The target, a bacterial HxlR family transcriptional regulator: MAQTQQTSACACPVTRAAKLLGDHWTLLIVHDLADGCRRFHQLQESTGMSPGVLSGRLRHLEAAGMITRRQYSEIPPRVEYTLTEKGRAVLPIIELLRDYGETWLAEDDELCDGTE

The starting binder, an antibody Fv: VH: EVQLLESGGGLVQPGGSLRLSCAASGFTFSDSPMSWVRQAPGKGLEWVSSISIKGKKTYYADSVKGRFTISRDNSKNTLYLQMNSLRAEDTAVYYCARFALMLLASPESSDVWGQGTTVTVSS VL: QAVLTQPASLSASPGASASLTCTLRSGFWVATYAIYWYQQKPGSPPQYLLRYFFDFLKQQGSGVPSRFSGSKDASANAGILLISGLQSEDEADYYCMIGRNKIYVFGGGTKLTVL

In silico complex, binder last:
């Protein structure tokens, strides 16, 4: 049986979720979109990402079905992003991560060093 | 039997000080963030202060910042609230609390509250 | 501007249902908060009832009857405590609470009267 090796590593549901969500930029974007639809500059301001990083993350999330990009016919064009049902399903996970960080990592200030 | 027992309440004049204590038992105190909550007579619940597991991070309601200091001694399983520059509006029952965590691994994820200790600030 | 708003009072008949609301102020989004609920009877400390974030991430307090349940109304930006099959001992004050970064806020409380 010629099973590919990447198939066995990718079969674990935790591994699949970690590949999608294991980037803190992704979690920040999903969290900020919980407040409703947002434009690119609003996400950039709230997350602090460079335009290149944010643009790449938004394309990845849209391709993964986590967000919807909608462009309105206006001058200049208005583009908004919103969470899908799949994207909203991550919000409880973010809450658990927050609880863990606030409980066990509150005093680990070195985790915040060099973030720029 | 998880328990929190507050003490140190009493009558004090405006501008005075009091130190509240909360003795914890029946759970791993050093793994638990802790809080103080107060309730003025005939009024609702008001969060006062919280402290991280090692005591390095402390958090205060705006109404008490600069006057109250939360601390803990993990070797004695005891939480403290030092209250300075007390005002009439600080009159309340003060509760020690451990708020429930969202983590699902522990069978003891419920809130724990003490019976409260009464602080009266009056001339 | 209060962060959490609860009606001051609510009345309902024995055997009926009561729906207690906890509305978040603009700038706070109910979808991102666990909503904690407490019952308090005169002369007693508050008693934890339940918390609700999502149907698969919720907890009933120890010994709290299943007729107490939590939910959210996203369009109203509110947490909901539903008490079904009301009994006379359900007459009490009910508080909601939210927390983030170890900072907590209580609602003003609702006095439930069972008539």
């Amino acid at each position: 049986m010629a099973q590919t090796q990447q198939t066995s590593a990718c079969a674990c549901p935790v591994t699949r979720a970690a590949k999608l969500l294991g980037d803190h930029w992704t979690l920040l974007i999903v969290h900020d979109l919980a407040d409703g639809c947002r434009r690119f500059h609003q996400l950039q301001e709230s997350t602090g990402m460079s335009p290149g990083v944010l643009s790449g993350r938004l394309r990845h999330l849209e391709a993964a079905g986590m967000i919807t990009r909608r462009q309105y016919s206006e001058i200049p064009p208005r583009v908004e992003y919103t969470l899908t049902e799949k994207g909203r399903a991550v919000l409880p996970i973010i809450e658990l991560l927050r609880d863990y960080g606030e409980t066990w990592l509150a005093e680990d200030d070195e985790l915040c060093d060099g973030t720029e | 039997e998880v328990q929190l027992l507050e003490s140190g309440g009493g009558l004090v004049q405006p501008g005075g000080s009091l130190r509240l204590s909360c003795a914890a038992s029946g759970f791993t105190f050093s793994d638990s963030p802790m809080s103080w909550v107060r309730q003025a007579p005939g009024k609702g619940l008001e969060w006062v202060s919280s402290i991280s597991i090692k005591g390095k991070k402390t958090y205060y309601a705006d109404s008490v910042k600069g006057r109250f200091t939360i601390s803990r001694d993990n070797s004695k399983n005891t939480l403290y609230l030092q209250m300075n520059s007390l005002r009439a509006e600080d009159t309340a029952v003060y509760y020690c609390a451990r708020f429930a965590l969202m983590l699902l691994a522990s069978p003891e994820s419920s809130d724990v509250w003490g019976q409260g200790t009464t602080v009266t600030v009056s001339s | 501007q209060a962060v959490l708003t609860q009606p001051a009072s609510l009345s309902a008949s024995p055997g009926a249902s009561a729906s207690l609301t906890c509305t978040l102020r603009s700038g706070f989004w109910v979808a991102t908060y666990a909503i904690y609920w407490y019952q308090q009877k005169p002369g007693s400390p508050p008693q934890y009832l339940l918390r609700y974030f999502f149907d698969f991430l919720k907890q009933q307090g120890s010994g709290v009857p299943s007729r107490f349940s939590g939910s959210k109304d996203a369009s109203a930006n509110a947490g909901i405590l539903l008490i079904s099959g009301l009994q006379s001992e359900d007459e009490a004050d009910y508080y909601c609470m939210i927390g983030r970064n170890k900072i907590y806020v209580f609602g003003g409380g609702t006095k439930l009267t069972v008539l």

The site comprised target His31 and Ala34 in a helix, Asp35 and Gly36 in the adjoining loop, and a mostly helical stretch from Arg88 to Asp109, with Ala106 and Glu107 in a loop. Numbering runs sequentially along each chain and follows no antibody scheme. All structures were computed, and each outcome came from comparing predicted interfaces, with nothing measured. The reference was the best design so far, initially the starting Fv, which could not be placed reliably on the target.

## Trial 1: G55K/T32A

The binder with heavy-chain G55K/light-chain T32A was predicted to underperform the reference. The edits added a long, positive side chain to CDR-H2 and removed a hydroxyl from CDR-L1. Neither design had a dependable pose, so contacts could not explain the loss or assign it to one edit.

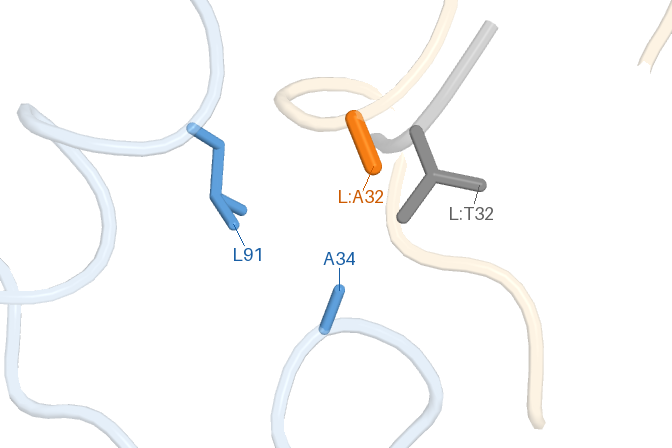
Light-chain T32A is shown with target Ala34 and Leu91, with the old side chain gray, the new one orange and target residues blue. Each close-up shows one of several predicted models, with close polar atoms joined by dashes; the discussion ignores those that don't recur across predictions.

## Trial 2: G55Y

For heavy-chain G55Y, computed binding to the target was lower. The complex remained uncertain. A bulky ring may have been hard to accommodate in place of this CDR-H2 glycine, but there were no reliable contacts to confirm that.

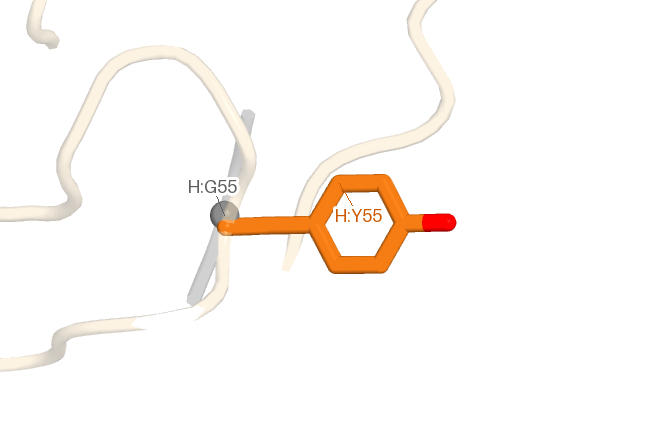
Heavy-chain G55Y is shown with the old binder laid onto the new pose and no target residue near enough to draw.

## Trial 3: G55D

With heavy-chain G55D, the binder was expected to bind less avidly, again without a settled pose. Since a small acid and a large aromatic had both lost, the loop plausibly depended on glycine's small size or backbone freedom. The starting Fv remained the reference.

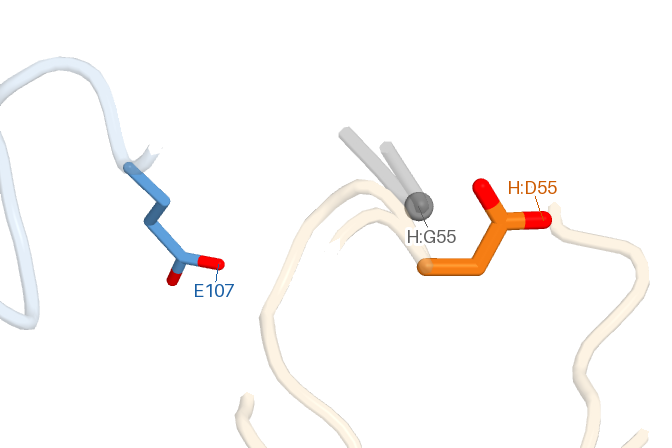
Heavy-chain G55D is shown with target Glu107.

## Trial 4: L103V/K102L

Heavy-chain L103V/light-chain K102L strengthened predicted binding, and both edits were carried forward. The Fv now had a credible pose. In it, heavy-chain Val103 in CDR-H3 made no consistent target contact, while light-chain Leu102 in CDR-L3 only grazed target Glu102. Such sparse contact suggested an indirect benefit, perhaps through loop shape, and neither edit could be credited alone.

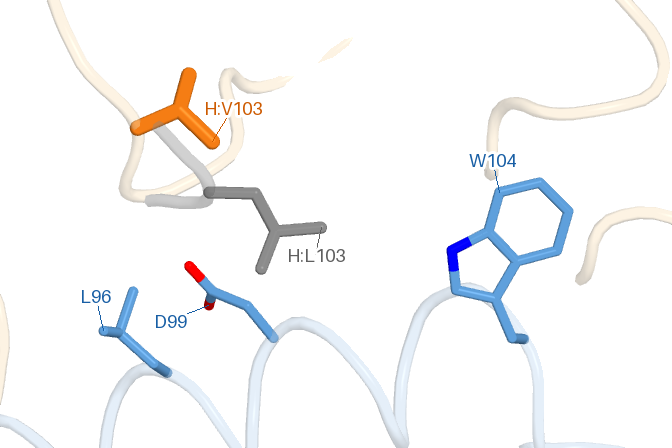
Heavy-chain L103V is shown with target Leu96, Asp99 and Trp104.

## Trial 5: T32G

Against the new reference, the light-chain T32G variant bound more weakly in the model. Thr32 in CDR-L1 had rested against target His31, Ala34 and Asp35 and hydrogen-bonded to Asp35. Glycine kept none of this and merely brushed target Glu95. Light-chain Trp29 also lost its contact with target Gly36, and light-chain Arg100 its salt bridge to Asp35, suggesting that threonine helped position nearby residues.

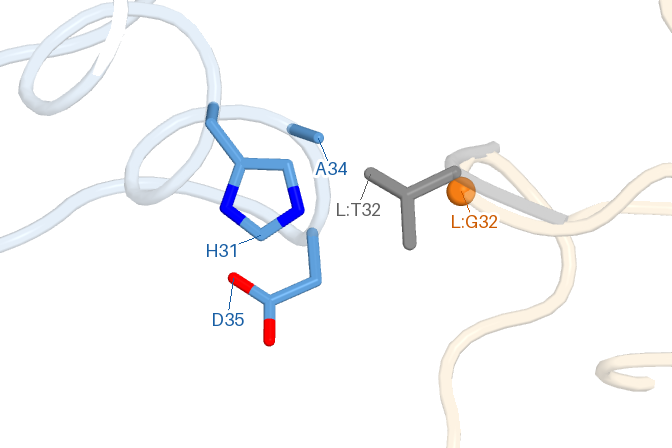
Light-chain T32G is shown with target His31, Ala34 and Asp35.

## Trial 6: P33E

In the heavy-chain P33E mutant, predicted binding was greatly diminished. Pro33 in CDR-H1 had sat against target Thr103, whereas the variant could not be placed with confidence. Replacing a rigid, nonpolar ring with a flexible acid probably suited this acid-rich stretch of the target poorly.

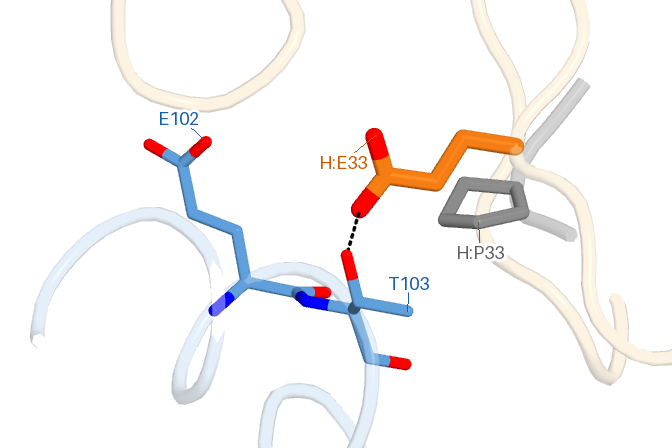
Heavy-chain P33E is shown with target Glu102 and Thr103.

## Trial 7: T32K

The binder with light-chain T32K fell short of the reference in predicted binding. Lysine retained the packing against target His31, Ala34 and Asp35, formed a salt bridge with Asp35 and hydrogen-bonded to the His31 backbone. Heavy-chain Val103 gained contact with target Tyr100, and light-chain Trp29 a hydrogen bond to Asp35. As with glycine, however, Trp29 left target Gly36 and light-chain Arg100 lost its bridge to Asp35. Lysine may have displaced an existing partner of that acid, at a cost exceeding the gains.

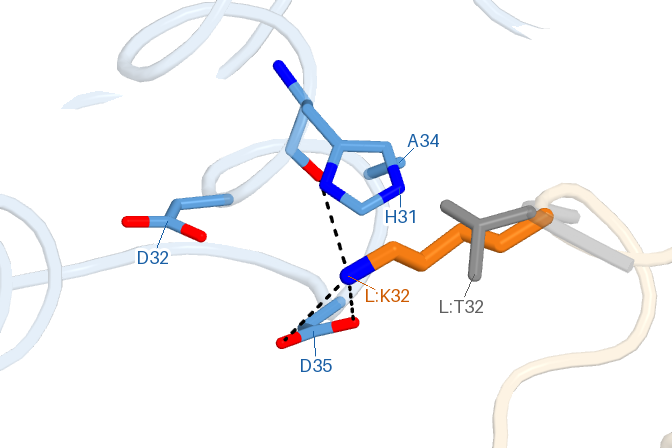
Light-chain T32K is shown with target His31, Asp32, Ala34 and Asp35.

## Trial 8: A34H/F56D

For light-chain A34H/F56D, modelled binding was lower. In CDR-L1, histidine packed against and hydrogen-bonded to target Glu95, which alanine had scarcely reached. In CDR-L2, aspartate gave up phenylalanine's contact with target Pro92. Light-chain Trp29 also lost target Gly36, and light-chain Thr32 lost its packing with target Ala34 and its hydrogen bond to Asp35. These losses apparently outweighed the new bond, though the two edits' effects could not be separated.

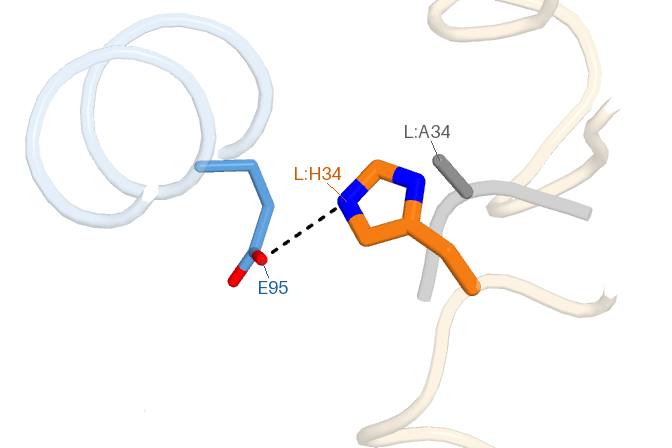
Light-chain A34H is shown with target Glu95.

## Trial 9: F54S

With light-chain F54S, the binder was expected to bind more avidly, and it became the reference. Phe54 in CDR-L2 had lain against target Pro92, which serine only skimmed. Reduced contact did not itself explain the gain; possibly the smaller, polar residue let the rest of this hydrophobic loop settle better.

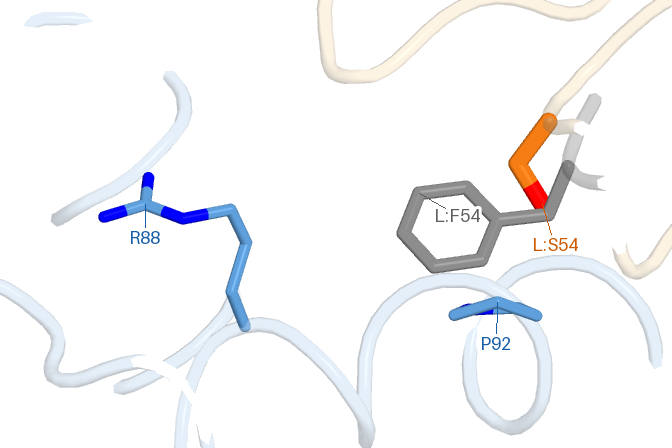
Light-chain F54S is shown with target Arg88 and Pro92.

## Trial 10: L101D/L57I

Heavy-chain L101D/light-chain L57I sharply weakened computed binding and left no trustworthy pose. Heavy-chain Leu101 in CDR-H3 had made only glancing contact with target Thr103, while light-chain Leu57 in CDR-L2 had nestled against target Pro92, Glu95 and Leu96. An added negative charge near an acidic helix, altered branching at a packed position, or both could have been responsible.

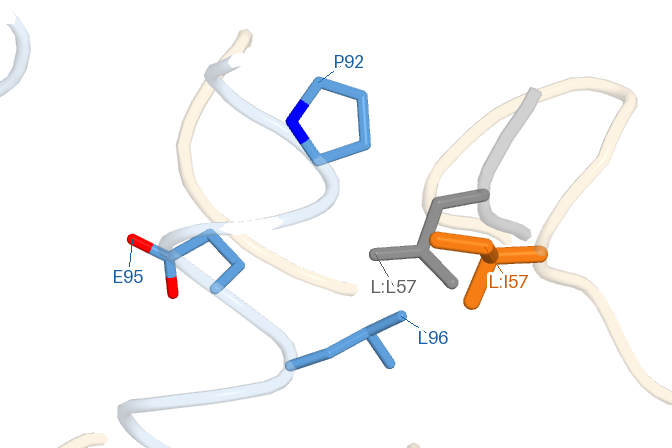
Light-chain L57I is shown with target Pro92, Glu95 and Leu96.

## Trial 11: T32S

Compared with the reference, the light-chain T32S variant was predicted to bind far more weakly. Serine preserved the hydrogen bond to target Asp35 but lost the packing against His31, Ala34 and Asp35. Taken with the glycine and lysine results, this suggested that the site favored threonine's compact combination of a hydroxyl and a methyl group.

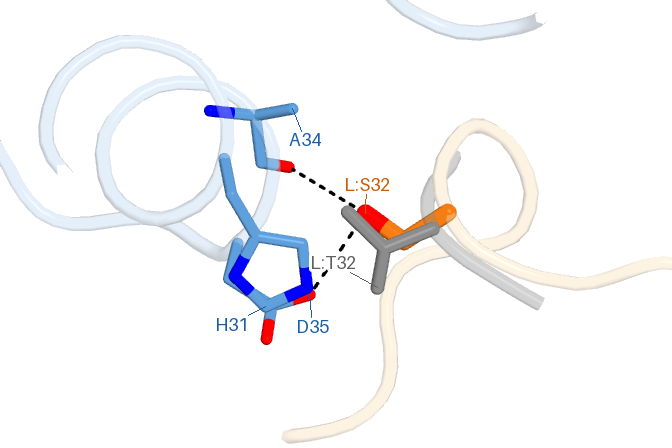
Light-chain T32S is shown with target His31, Ala34 and Asp35.

## Trial 12: N101P

In the light-chain N101P mutant, modelled binding was severely diminished, and the pose became uncertain. Asn101 in CDR-L3 had hydrogen-bonded through its backbone to target Glu102. Proline lacks an amide hydrogen and restricts backbone angles, so it may have broken that bond or distorted the loop.

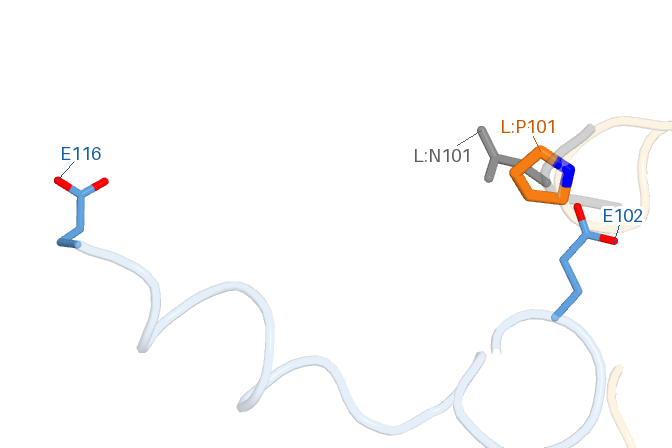
Light-chain N101P is shown with target Glu102 and Glu116.

## Trial 13: F53Y

The binder with light-chain F53Y underperformed the reference in the prediction. Like phenylalanine, the CDR-L2 tyrosine lay against target Leu91, Pro92 and Glu95, and it added a hydrogen bond to the Leu91 backbone. The contacts did not account for the loss, although burying a hydroxyl can cost more than its bond repays.

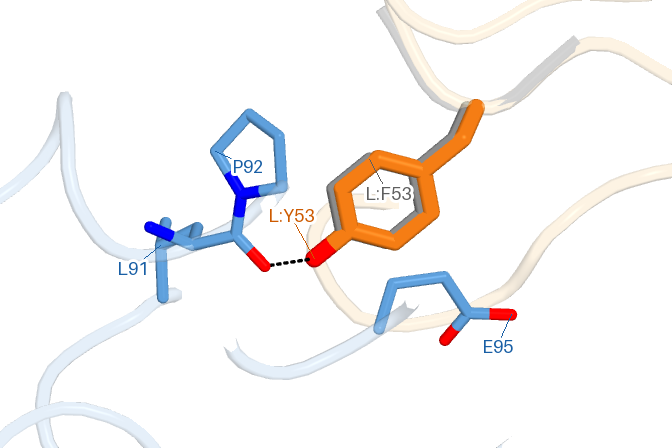
Light-chain F53Y is shown with target Leu91, Pro92 and Glu95.

## Trial 14: A34S

For light-chain A34S, predicted binding was higher, and the edit joined the reference. Alanine's marginal contact with target Glu95 became a hydrogen bond. The hydroxyl likely supplied a donor to the carboxylate with little added bulk. Histidine had also bonded to Glu95, but its pairing with light-chain F56D prevented a direct comparison.

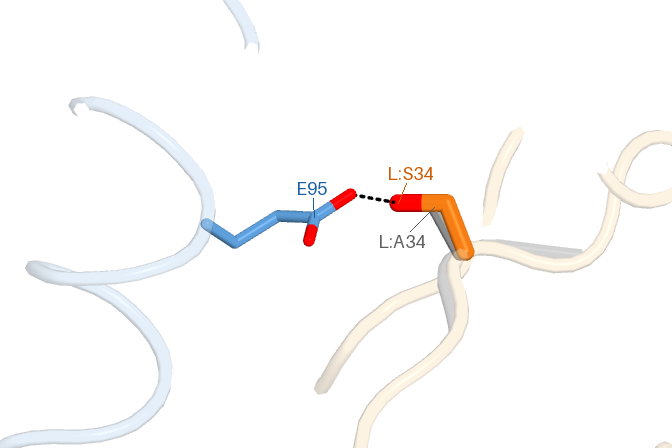
Light-chain A34S is shown with target Glu95.

## Trial 15: L101N

With heavy-chain L101N, the binder was expected to bind about as before, and the edit was not kept. Leucine had lightly touched target Asp99 and Thr103, whereas asparagine hydrogen-bonded to Thr103. The new bond may simply have replaced bonds to water, for little net return.

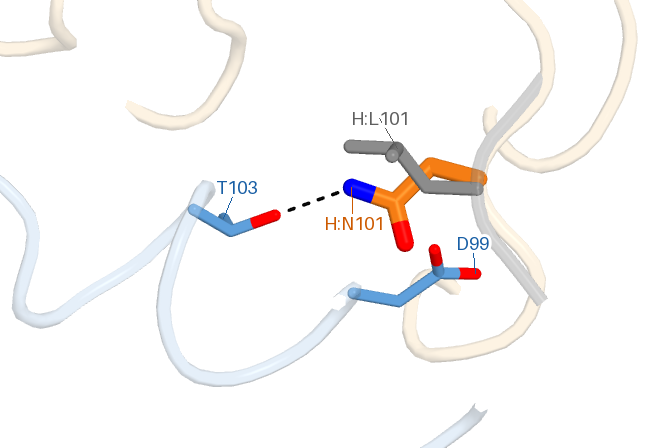
Heavy-chain L101N is shown with target Asp99 and Thr103.

## Trial 16: I53L/A31G

Heavy-chain I53L/light-chain A31G weakened predicted binding. In CDR-H2, leucine kept isoleucine's contact with target Trp104 and added Thr103, but heavy-chain Lys54 lost its packing against target Glu107. In CDR-L1, alanine had brushed target Ala34, Arg88 and Leu91, while glycine reached only Leu91, and light-chain Thr32 lost its packing with target Asp35. Each edit may have unsettled its neighbor, but neither was tested alone.

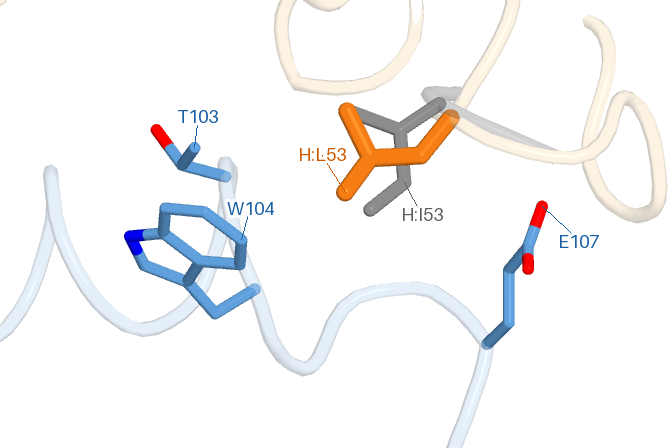
Heavy-chain I53L is shown with target Thr103, Trp104 and Glu107.

## The final design and the target's preferences

The best design carried heavy-chain L103V and light-chain A34S/F54S/K102L. Its predicted binding was far better than that of the starting Fv, and its interface was modelled with confidence.

Its sequence: VH: EVQLLESGGGLVQPGGSLRLSCAASGFTFSDSPMSWVRQAPGKGLEWVSSISIKGKKTYYADSVKGRFTISRDNSKNTLYLQMNSLRAEDTAVYYCARFALMVLASPESSDVWGQGTTVTVSS VL: QAVLTQPASLSASPGASASLTCTLRSGFWVATYSIYWYQQKPGSPPQYLLRYFSDFLKQQGSGVPSRFSGSKDASANAGILLISGLQSEDEADYYCMIGRNLIYVFGGGTKLTVL

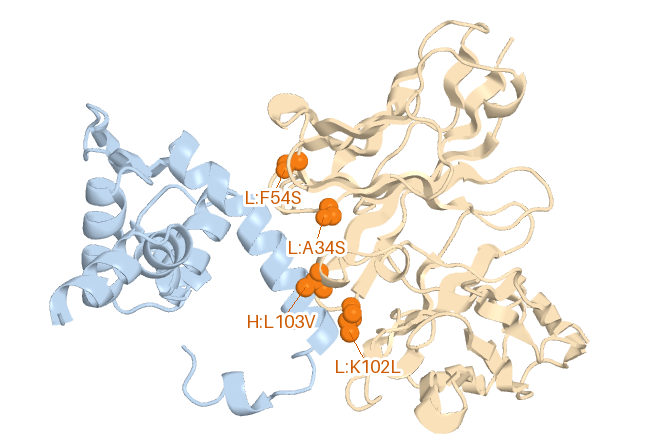
The whole final complex is shown with the target pale blue, the binder pale orange and side chains that differ from the start as orange spheres.

The predictions favored polar partners for the target's acids, set beside closely fitted nonpolar groups. On the light chain, this meant threonine at 32 for target Asp35 and its neighbors, and a small hydrogen-bond donor at 34 for target Glu95. Light-chain framework Arg51 formed salt bridges with target Glu95 and Asp99, and the light-chain Asn101 backbone bonded to target Glu102. Hydrophobic light-chain Phe53 and Leu57 covered the patch around target Pro92, while serine was preferred to phenylalanine at light-chain 54. Light-chain Trp29 lay against target Asp35 and Gly36, and light-chain Arg100 ended near target Arg98, a possible repulsion left untested.

On the heavy chain, Pro33 met target Thr103, and Asp31 and Ile53 met target Trp104. Heavy-chain Ser52 and the backbones of Lys54, Gly55 and Lys56 hydrogen-bonded to target Glu107, while heavy-chain Lys57 paired with target Asp109.

The predictions disfavored every tested replacement of heavy-chain Gly55 or light-chain Thr32, as well as glutamate at heavy-chain 33, proline at light-chain 101 and tyrosine at light-chain 53. An extra hydrogen bond was not enough by itself: the favored one came from a small side chain that left the surrounding contacts intact.